Q: An isoleucine sits near the start of a short helix, just after a proline. What protein does it belong to, and what faces it?

A: It belongs to the target, a peptidoglycan hydrolase-like protein with a peptidoglycan-binding domain, from Streptosporangiales. Facing it is a 70-residue helical minibinder. All the structures and binding effects discussed here are inferred by computation, not observed.

Q: Here is the target sequence: MSAPPFQPPLMKYPPITRGPGVQRWQQQMRARGWNIAPDGEYGPISRRVCQNFQREHYLDPDGVVGPITWRAAWEAPGTVPPPAPPDVLQVGSYGEAVRTWEKQVDSRGWTIRNIDGAYDEETADVCRSMQSALGLPVTGRVDYRTWDAAWRERAAIPA

And here is the starting binder: MKREELEKLSVEEARKTLAKIFEVSESEVDEGFNIVRDKTGDIAELIDAFLEWLKMRKPEEYKKIKSKLQ

Computed backbone of the complex, before any changes:
Amino acid sequence: MSAPPFQPPLMKYPPITRGPGVQRWQQQMRARGWNIAPDGEYGPISRRVCQNFQREHYLDPDGVVGPITWRAAWEAPGTVPPPAPPDVLQVGSYGEAVRTWEKQVDSRGWTIRNIDGAYDEETADVCRSMQSALGLPVTGRVDYRTWDAAWRERAAIPA
Amino acid sequence: MKREELEKLSVEEARKTLAKIFEVSESEVDEGFNIVRDKTGDIAELIDAFLEWLKMRKPEEYKKIKSKLQ
């Protein structure tokens, strides 16, 4: 899908950039599966989401939405998920797969307090929030679909 | 409470104050602060991060912002 025209000003923080263009970018990022409020106010969370989006798409992670980052929000292909682990991740799970999932959902805006490879109740709560936001069954367990959804951006996947 | 008074507090005092004002736990305030903690020690940015977090997670509490923090 082609991006609408980028219209100045650049979206950055600080100070908070406000306006319908900010809201439009936030709405598109949310449609792609990023946890961001589409409120038309480019604050510190917007900056962090932007930096992580830029990183995933090999752009300079300056946290500023200019023409290149704007266009990427509509036109960049979705990130390919790594292979899903053979077992569901859940409370009590431990290891590299848990750490990988924790890093990814944290980068997408579902903040994980401790990215340590231990799947505890707080991790399960975050999983439920992510599942609810992305329209998945709210189980608190990371099955294949929940794993895929942490990388596969929704706007890049046909409905 | 006025926003400028909040900006004069230490991070620890601001956390406790925001938790009280918005009737959330200090852990929840820290969730907001943690979004930018590695990037700044600026209390104003920490406050903005928490408020943006609150808007996403507890929008009814966010809507009270003018009556609770001015």

How do they meet?

A: That isoleucine is the target's I45, and the proline is P44. The binder's third and fourth helices lie across them, with the fourth also reaching the target's loop residues Y13, D39 and E41. Each candidate is compared with the working design, the best so far, and its edits are kept only if it does better. Edits always refer to the binder.

Q: What does E45W, in the fourth helix, do?

A: Predicted affinity falls. The binder's E45 rests against the target's Y13 and forms a salt bridge with its R47. Tryptophan gives up the charge and adds considerable bulk, either of which could matter. The candidate has no reliable docked arrangement, so its new contacts are unknown.

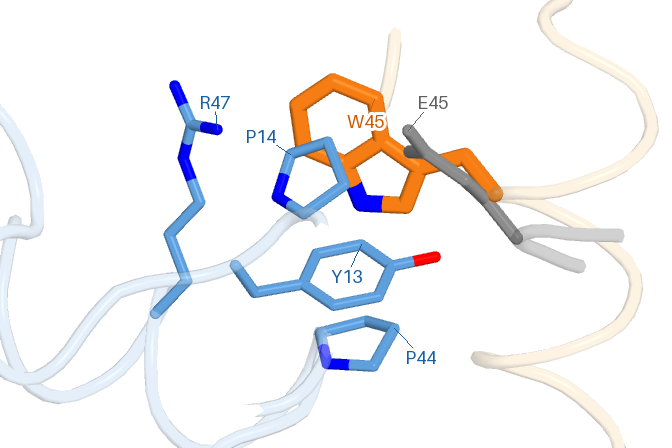
E45W near the target's Y13, P14, P44 and R47, with the old side chain gray, the new one orange and target residues blue, as in all the close-ups. Only one of the repeated predictions is pictured each time, with dashes for its possible hydrogen bonds; the discussion ignores those that don't recur across predictions.

Q: And E52D, in the same helix?

A: It is predicted to strengthen binding and enters the working design. The glutamate hydrogen-bonds to the target's S46 and the backbone of I45 and S46. The shorter aspartate keeps the I45 backbone bond and lies against P44 and I45, while the binder's I35 also gains contact with P44. Acidic side chains suit the exposed backbone NH groups at a helix's start, and a closer fit here may outweigh the lost bonds and the nearby negative charge of the target's D39.

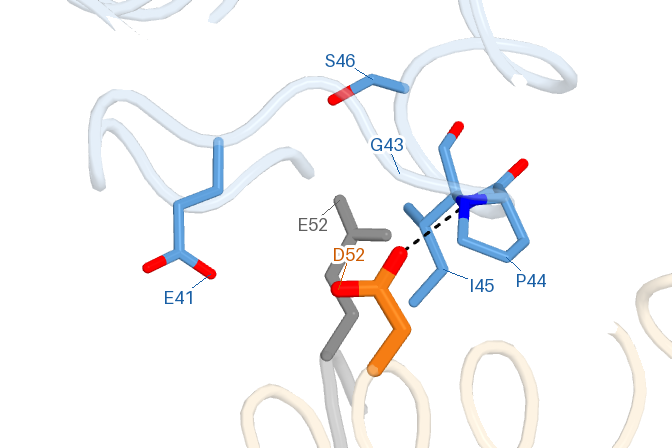
E52D beside the target's G43, P44, I45 and S46.

Q: How does E45A fare?

A: The edit is predicted to be damaging. In the working design, E45 leans on the target's Y13. Alanine is probably too short to preserve that contact, though its placement is uncertain.

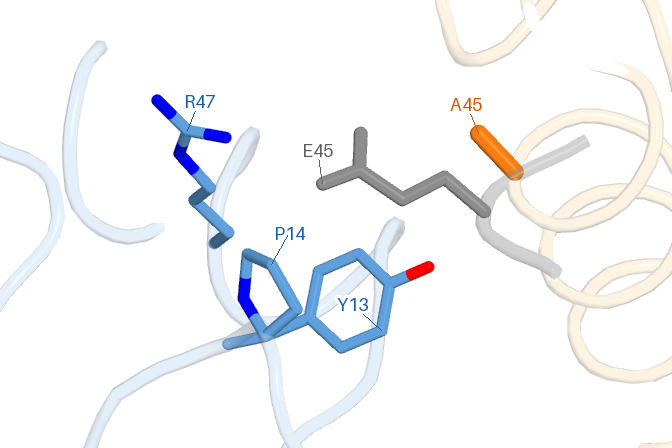
E45A with the target's Y13, P14 and R47.

Q: What about E31A/D48T/K55E, spanning the third and fourth helices?

A: Predicted affinity falls sharply, and no dependable complex emerges. The binder's E31 had formed a salt bridge with the target's R113, its D48 a hydrogen bond with Y13, and its K55 salt bridges with D39 and E41. Putting glutamate beside those two acids looks especially unfavorable, but the three edits cannot be separated.

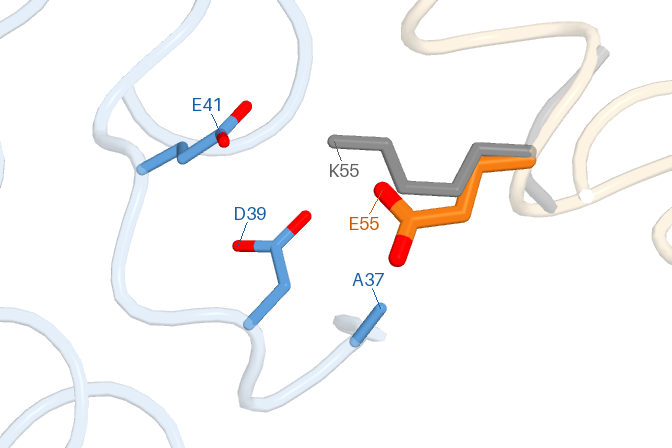
K55E, laid onto the earlier design's pose, near the target's A37, D39 and E41.

Q: What happens with A44G, in the fourth helix?

A: It is predicted to be tolerated, with essentially no change, and is not kept. Alanine and glycine both only graze the target's Y13, so the methyl group seems to contribute little.

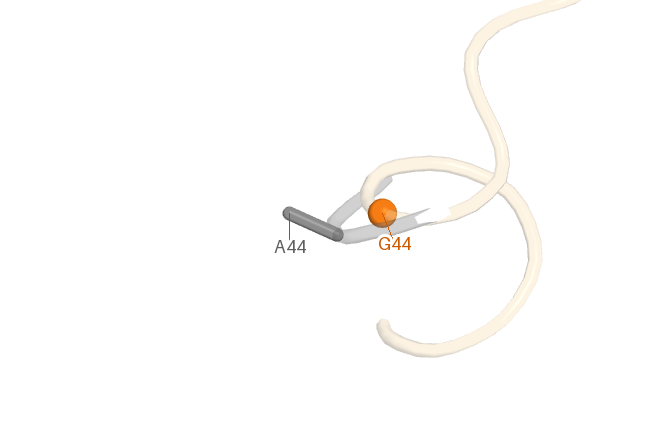
A44G, with no target residue close enough to be drawn.

Q: And E45V?

A: This is predicted to weaken binding. No clear binding geometry results, but valine is short, branched and less comfortable in a helix, so it may not reproduce glutamate's contact with the target's Y13. Simply making this position hydrophobic does not appear to help.

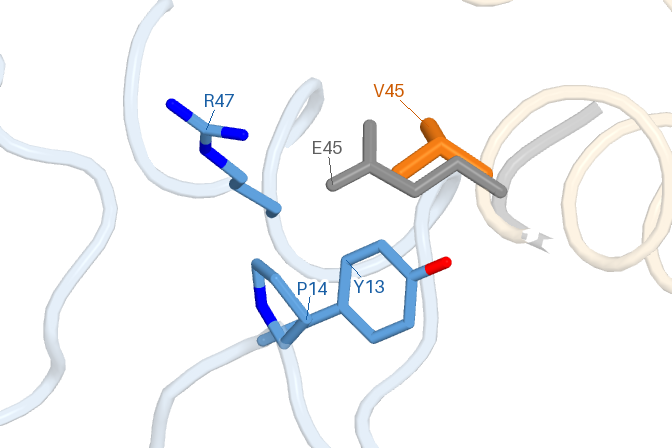
E45V facing the target's Y13, P14 and R47.

Q: What does M56W do, farther along the fourth helix?

A: Predicted affinity falls. The flexible methionine fits against the target's N35, I36 and I45. A large, rigid indole may be hard to accommodate between that loop and helix, although the candidate cannot be placed well enough to show a clash.

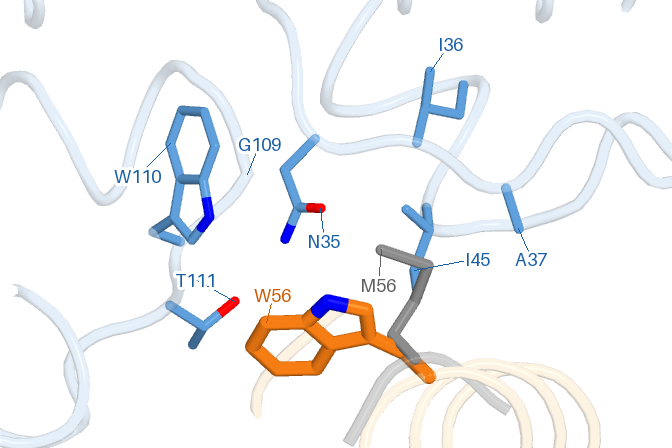
M56W among the target's N35, I36, A37, I45 and W110.

Q: How about V36I/E45A?

A: The pair is predicted to be severely damaging, and its docking is unresolved. The binder's V36, in the third helix, only brushes the target's P44 and R47, while E45 contacts Y13. E45A alone costs less, which suggests that enlarging V36 adds a penalty, at least in this combination.

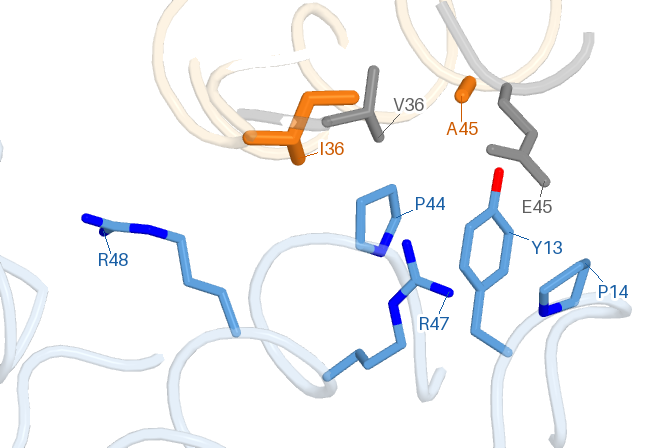
V36I and E45A near the target's Y13, P14, P44, R47 and R48.

Q: What is the effect of K55Q?

A: Predicted affinity drops steeply, leaving no trustworthy pose. The lysine forms salt bridges with the target's D39 and E41. Glutamine is polar but neutral, so this single edit suggests that the acidic loop needs a positive partner.

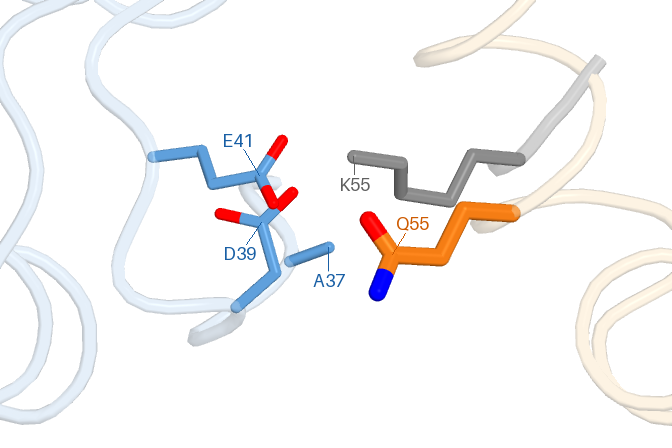
K55Q opposite the target's A37, D39 and E41.

Q: And E28N/A49E?

A: Together they are predicted to weaken binding greatly. The binder's E28, in the third helix, scarcely reaches the target's R113, whereas its A49, in the fourth, sits directly on P44. A larger, charged side chain could crowd that proline, but without a settled complex or separate edits, this remains a guess.

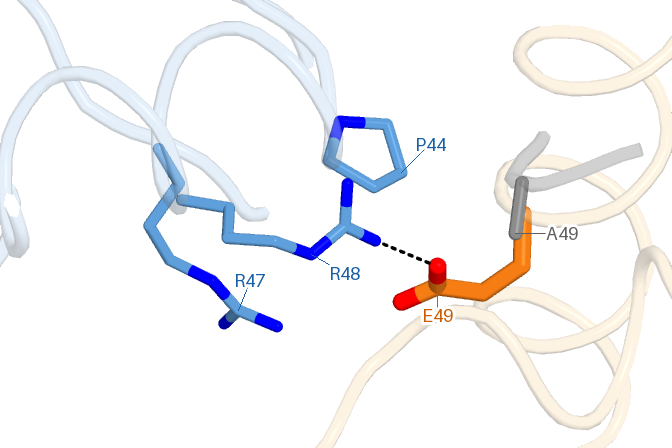
A49E beside the target's P44, R47 and R48.

Q: What comes of M56Q?

A: Predicted affinity rises, and the edit joins the working design. Methionine touches the target's N35, I36 and I45. Glutamine retains the I45 contact, settles against A37 and hydrogen-bonds to its backbone. A similarly slender side chain with a polar tip seems to suit this boundary between a hydrophobic residue and exposed loop backbone.

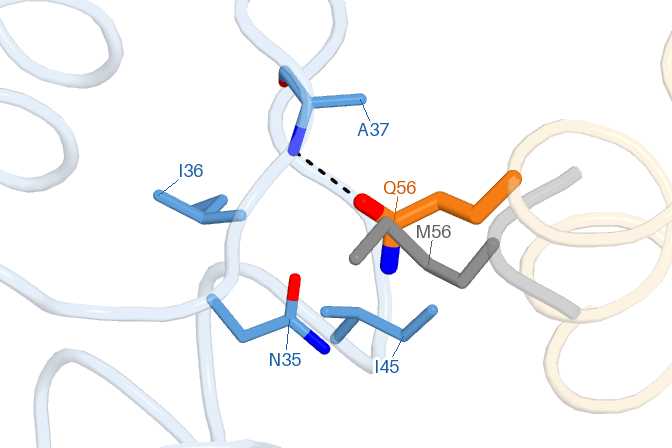
M56Q with the target's N35, I36, A37 and I45.

Q: What about D48N/Q56M?

A: A large fall in affinity is predicted, with no credible docking. Restoring methionine removes the amide that bonds to the target's A37, and D48N neutralizes the side chain that bonds to Y13. The loss seems greater than undoing M56Q would explain, hinting that asparagine is a poor substitute for the binder's D48.

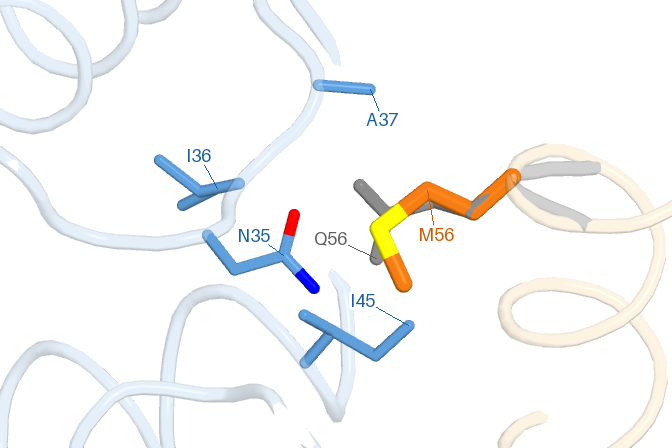
Q56M, laid onto the earlier design's pose, near the target's N35, I36, A37 and I45.

Q: How does I35L, in the third helix, fare?

A: It is predicted to be highly damaging. The binder's I35 nestles against the target's P44 and I45. Leucine has the same size but branches one carbon farther out, so exact shape probably matters. With the candidate's placement uncertain, the contacts offer no fuller explanation.

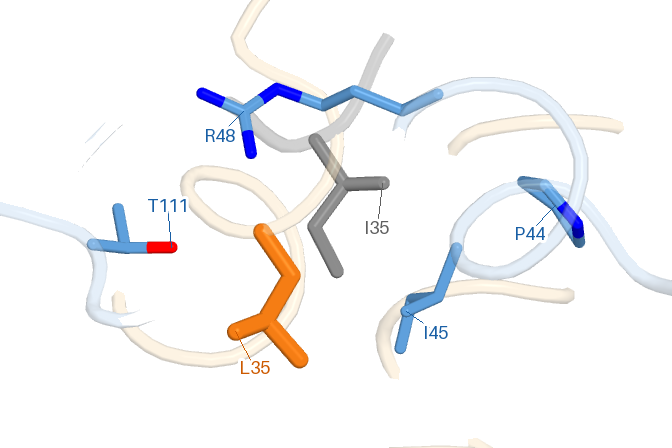
I35L near the target's P44, I45, R48 and T111.

Q: And A44V/D52F?

A: Predicted affinity falls a long way, and no stable pose is found. The binder's A44 hardly meets the target, but D52 fits against P44 and I45 and bonds to the I45 backbone. Phenylalanine is much larger and cannot accept that bond. It is the likelier cause, though valine may contribute.

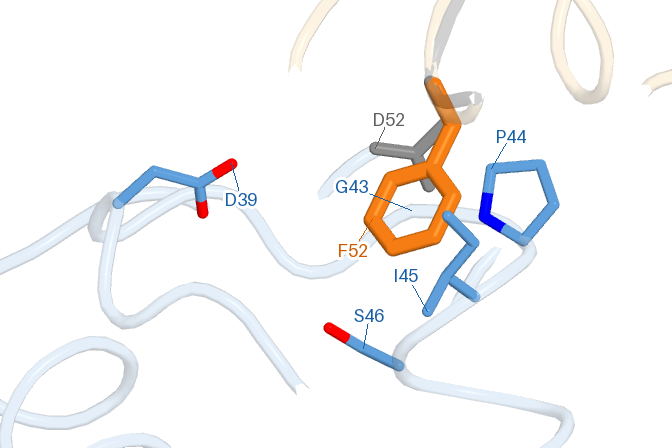
D52F, laid onto the earlier design's pose, by the target's D39, G43, P44, I45 and S46.

Q: What does E31Q/A49Y/Q56F do?

A: The combination is predicted to weaken binding drastically. It removes the charge paired with the target's R113, puts a large ring where alanine meets P44, and replaces the amide bonded to A37. Any of these could be responsible, and the resulting complex is too uncertain to say which.

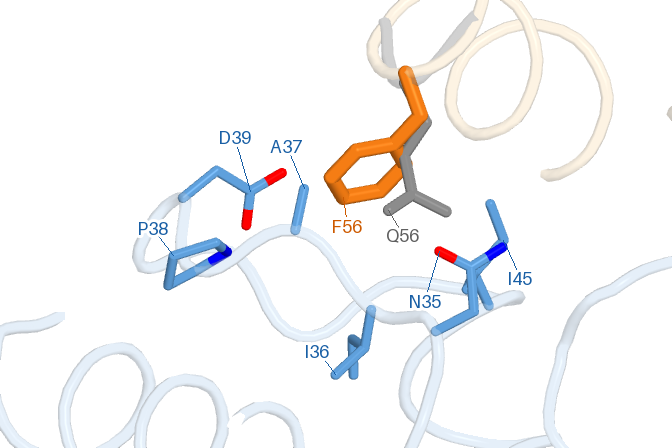
Q56F, laid onto the earlier design's pose, near the target's N35, I36, A37 and I45.

Q: What about K39M/K63E, in the third and fifth helices?

A: This pair is predicted to be advantageous, and both edits carry forward. Neither lysine has a lasting target contact. The binder's new M39 lies against the target's Y13, P14 and R47, while E63 stays out of contact. The binder's V36 now rests on P44 and its D38 forms a salt bridge with R47, as its E45 loses its hold on Y13 and R47. Methionine plausibly suits the two rings, and lysine may have been unwelcome near arginine, but neither edit is isolated.

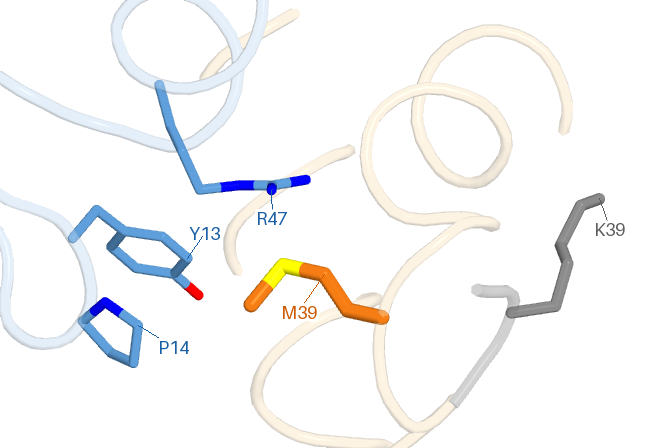
K39M, with the old binder laid onto the new pose, beside the target's Y13, P14 and R47.

Q: And G41P/E45H/E61L?

A: Predicted affinity rises, and all three edits are kept. By now the binder's E45 only skims the target's Y13, whereas histidine lies against both Y13 and P14. The binder's E31 also gains contact with T111. A compact ring may suit this patch better than the bulky tryptophan tried in an earlier background. The binder's P41, in a loop, and L61, in the fifth helix, make no consistent target contact but could affect the fold, so histidine cannot take sole credit.

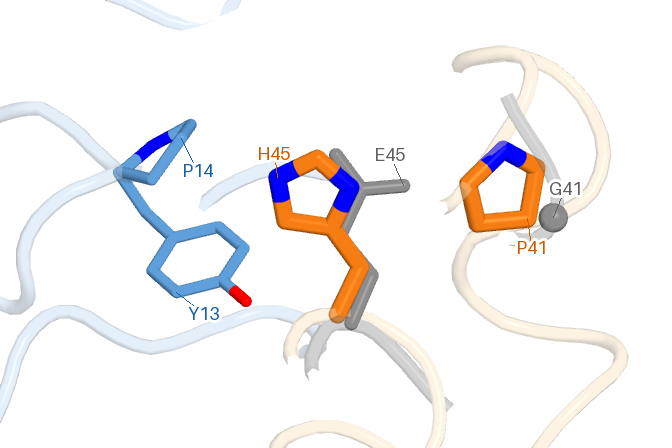
G41P and E45H, with the target's Y13 and P14.

Q: Which design is best overall?

A: The one just described, carrying K39M/G41P/E45H/E52D/M56Q/E61L/K63E. It is predicted to bind far better than the starting design, and its interface is modelled with confidence.

Its sequence is: MKREELEKLSVEEARKTLAKIFEVSESEVDEGFNIVRDMTPDIAHLIDAFLDWLKQRKPELYEKIKSKLQ

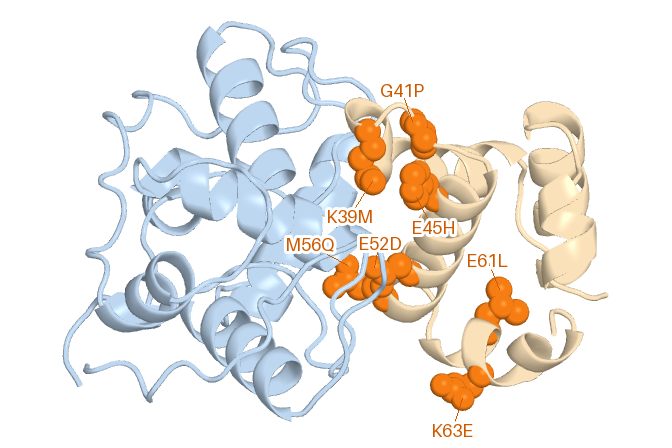
The whole final complex, with the target pale blue, the binder pale orange and side chains that differ from the start shown as orange spheres.

Q: What does this target want from a binder?

A: The predictions favor a close fit around the target's P44 and I45, supplied by isoleucine at binder position 35, a small alanine at 49 and a short aspartate at 52 that bonds to the backbone. At binder position 56 they favor glutamine, which still touches I45 in the final model, although its bond to A37 is no longer evident.

Around that center, they favor a positive K55 on the binder facing the target's D39 and E41. The binder's acidic E31 and D38 pair with the target's R113 and R47, while its D48 bonds to Y13 and its M39 and H45 cover Y13 and P14. Support for these five is less direct, since none is edited alone.

The predictions argue against removing the charge at binder position 55, swapping isoleucine for leucine at 35, placing tryptophan at 45 or 56, and using alanine or valine at 45. Bulky side chains at 49 and 52 also look risky, though they appear only alongside other edits.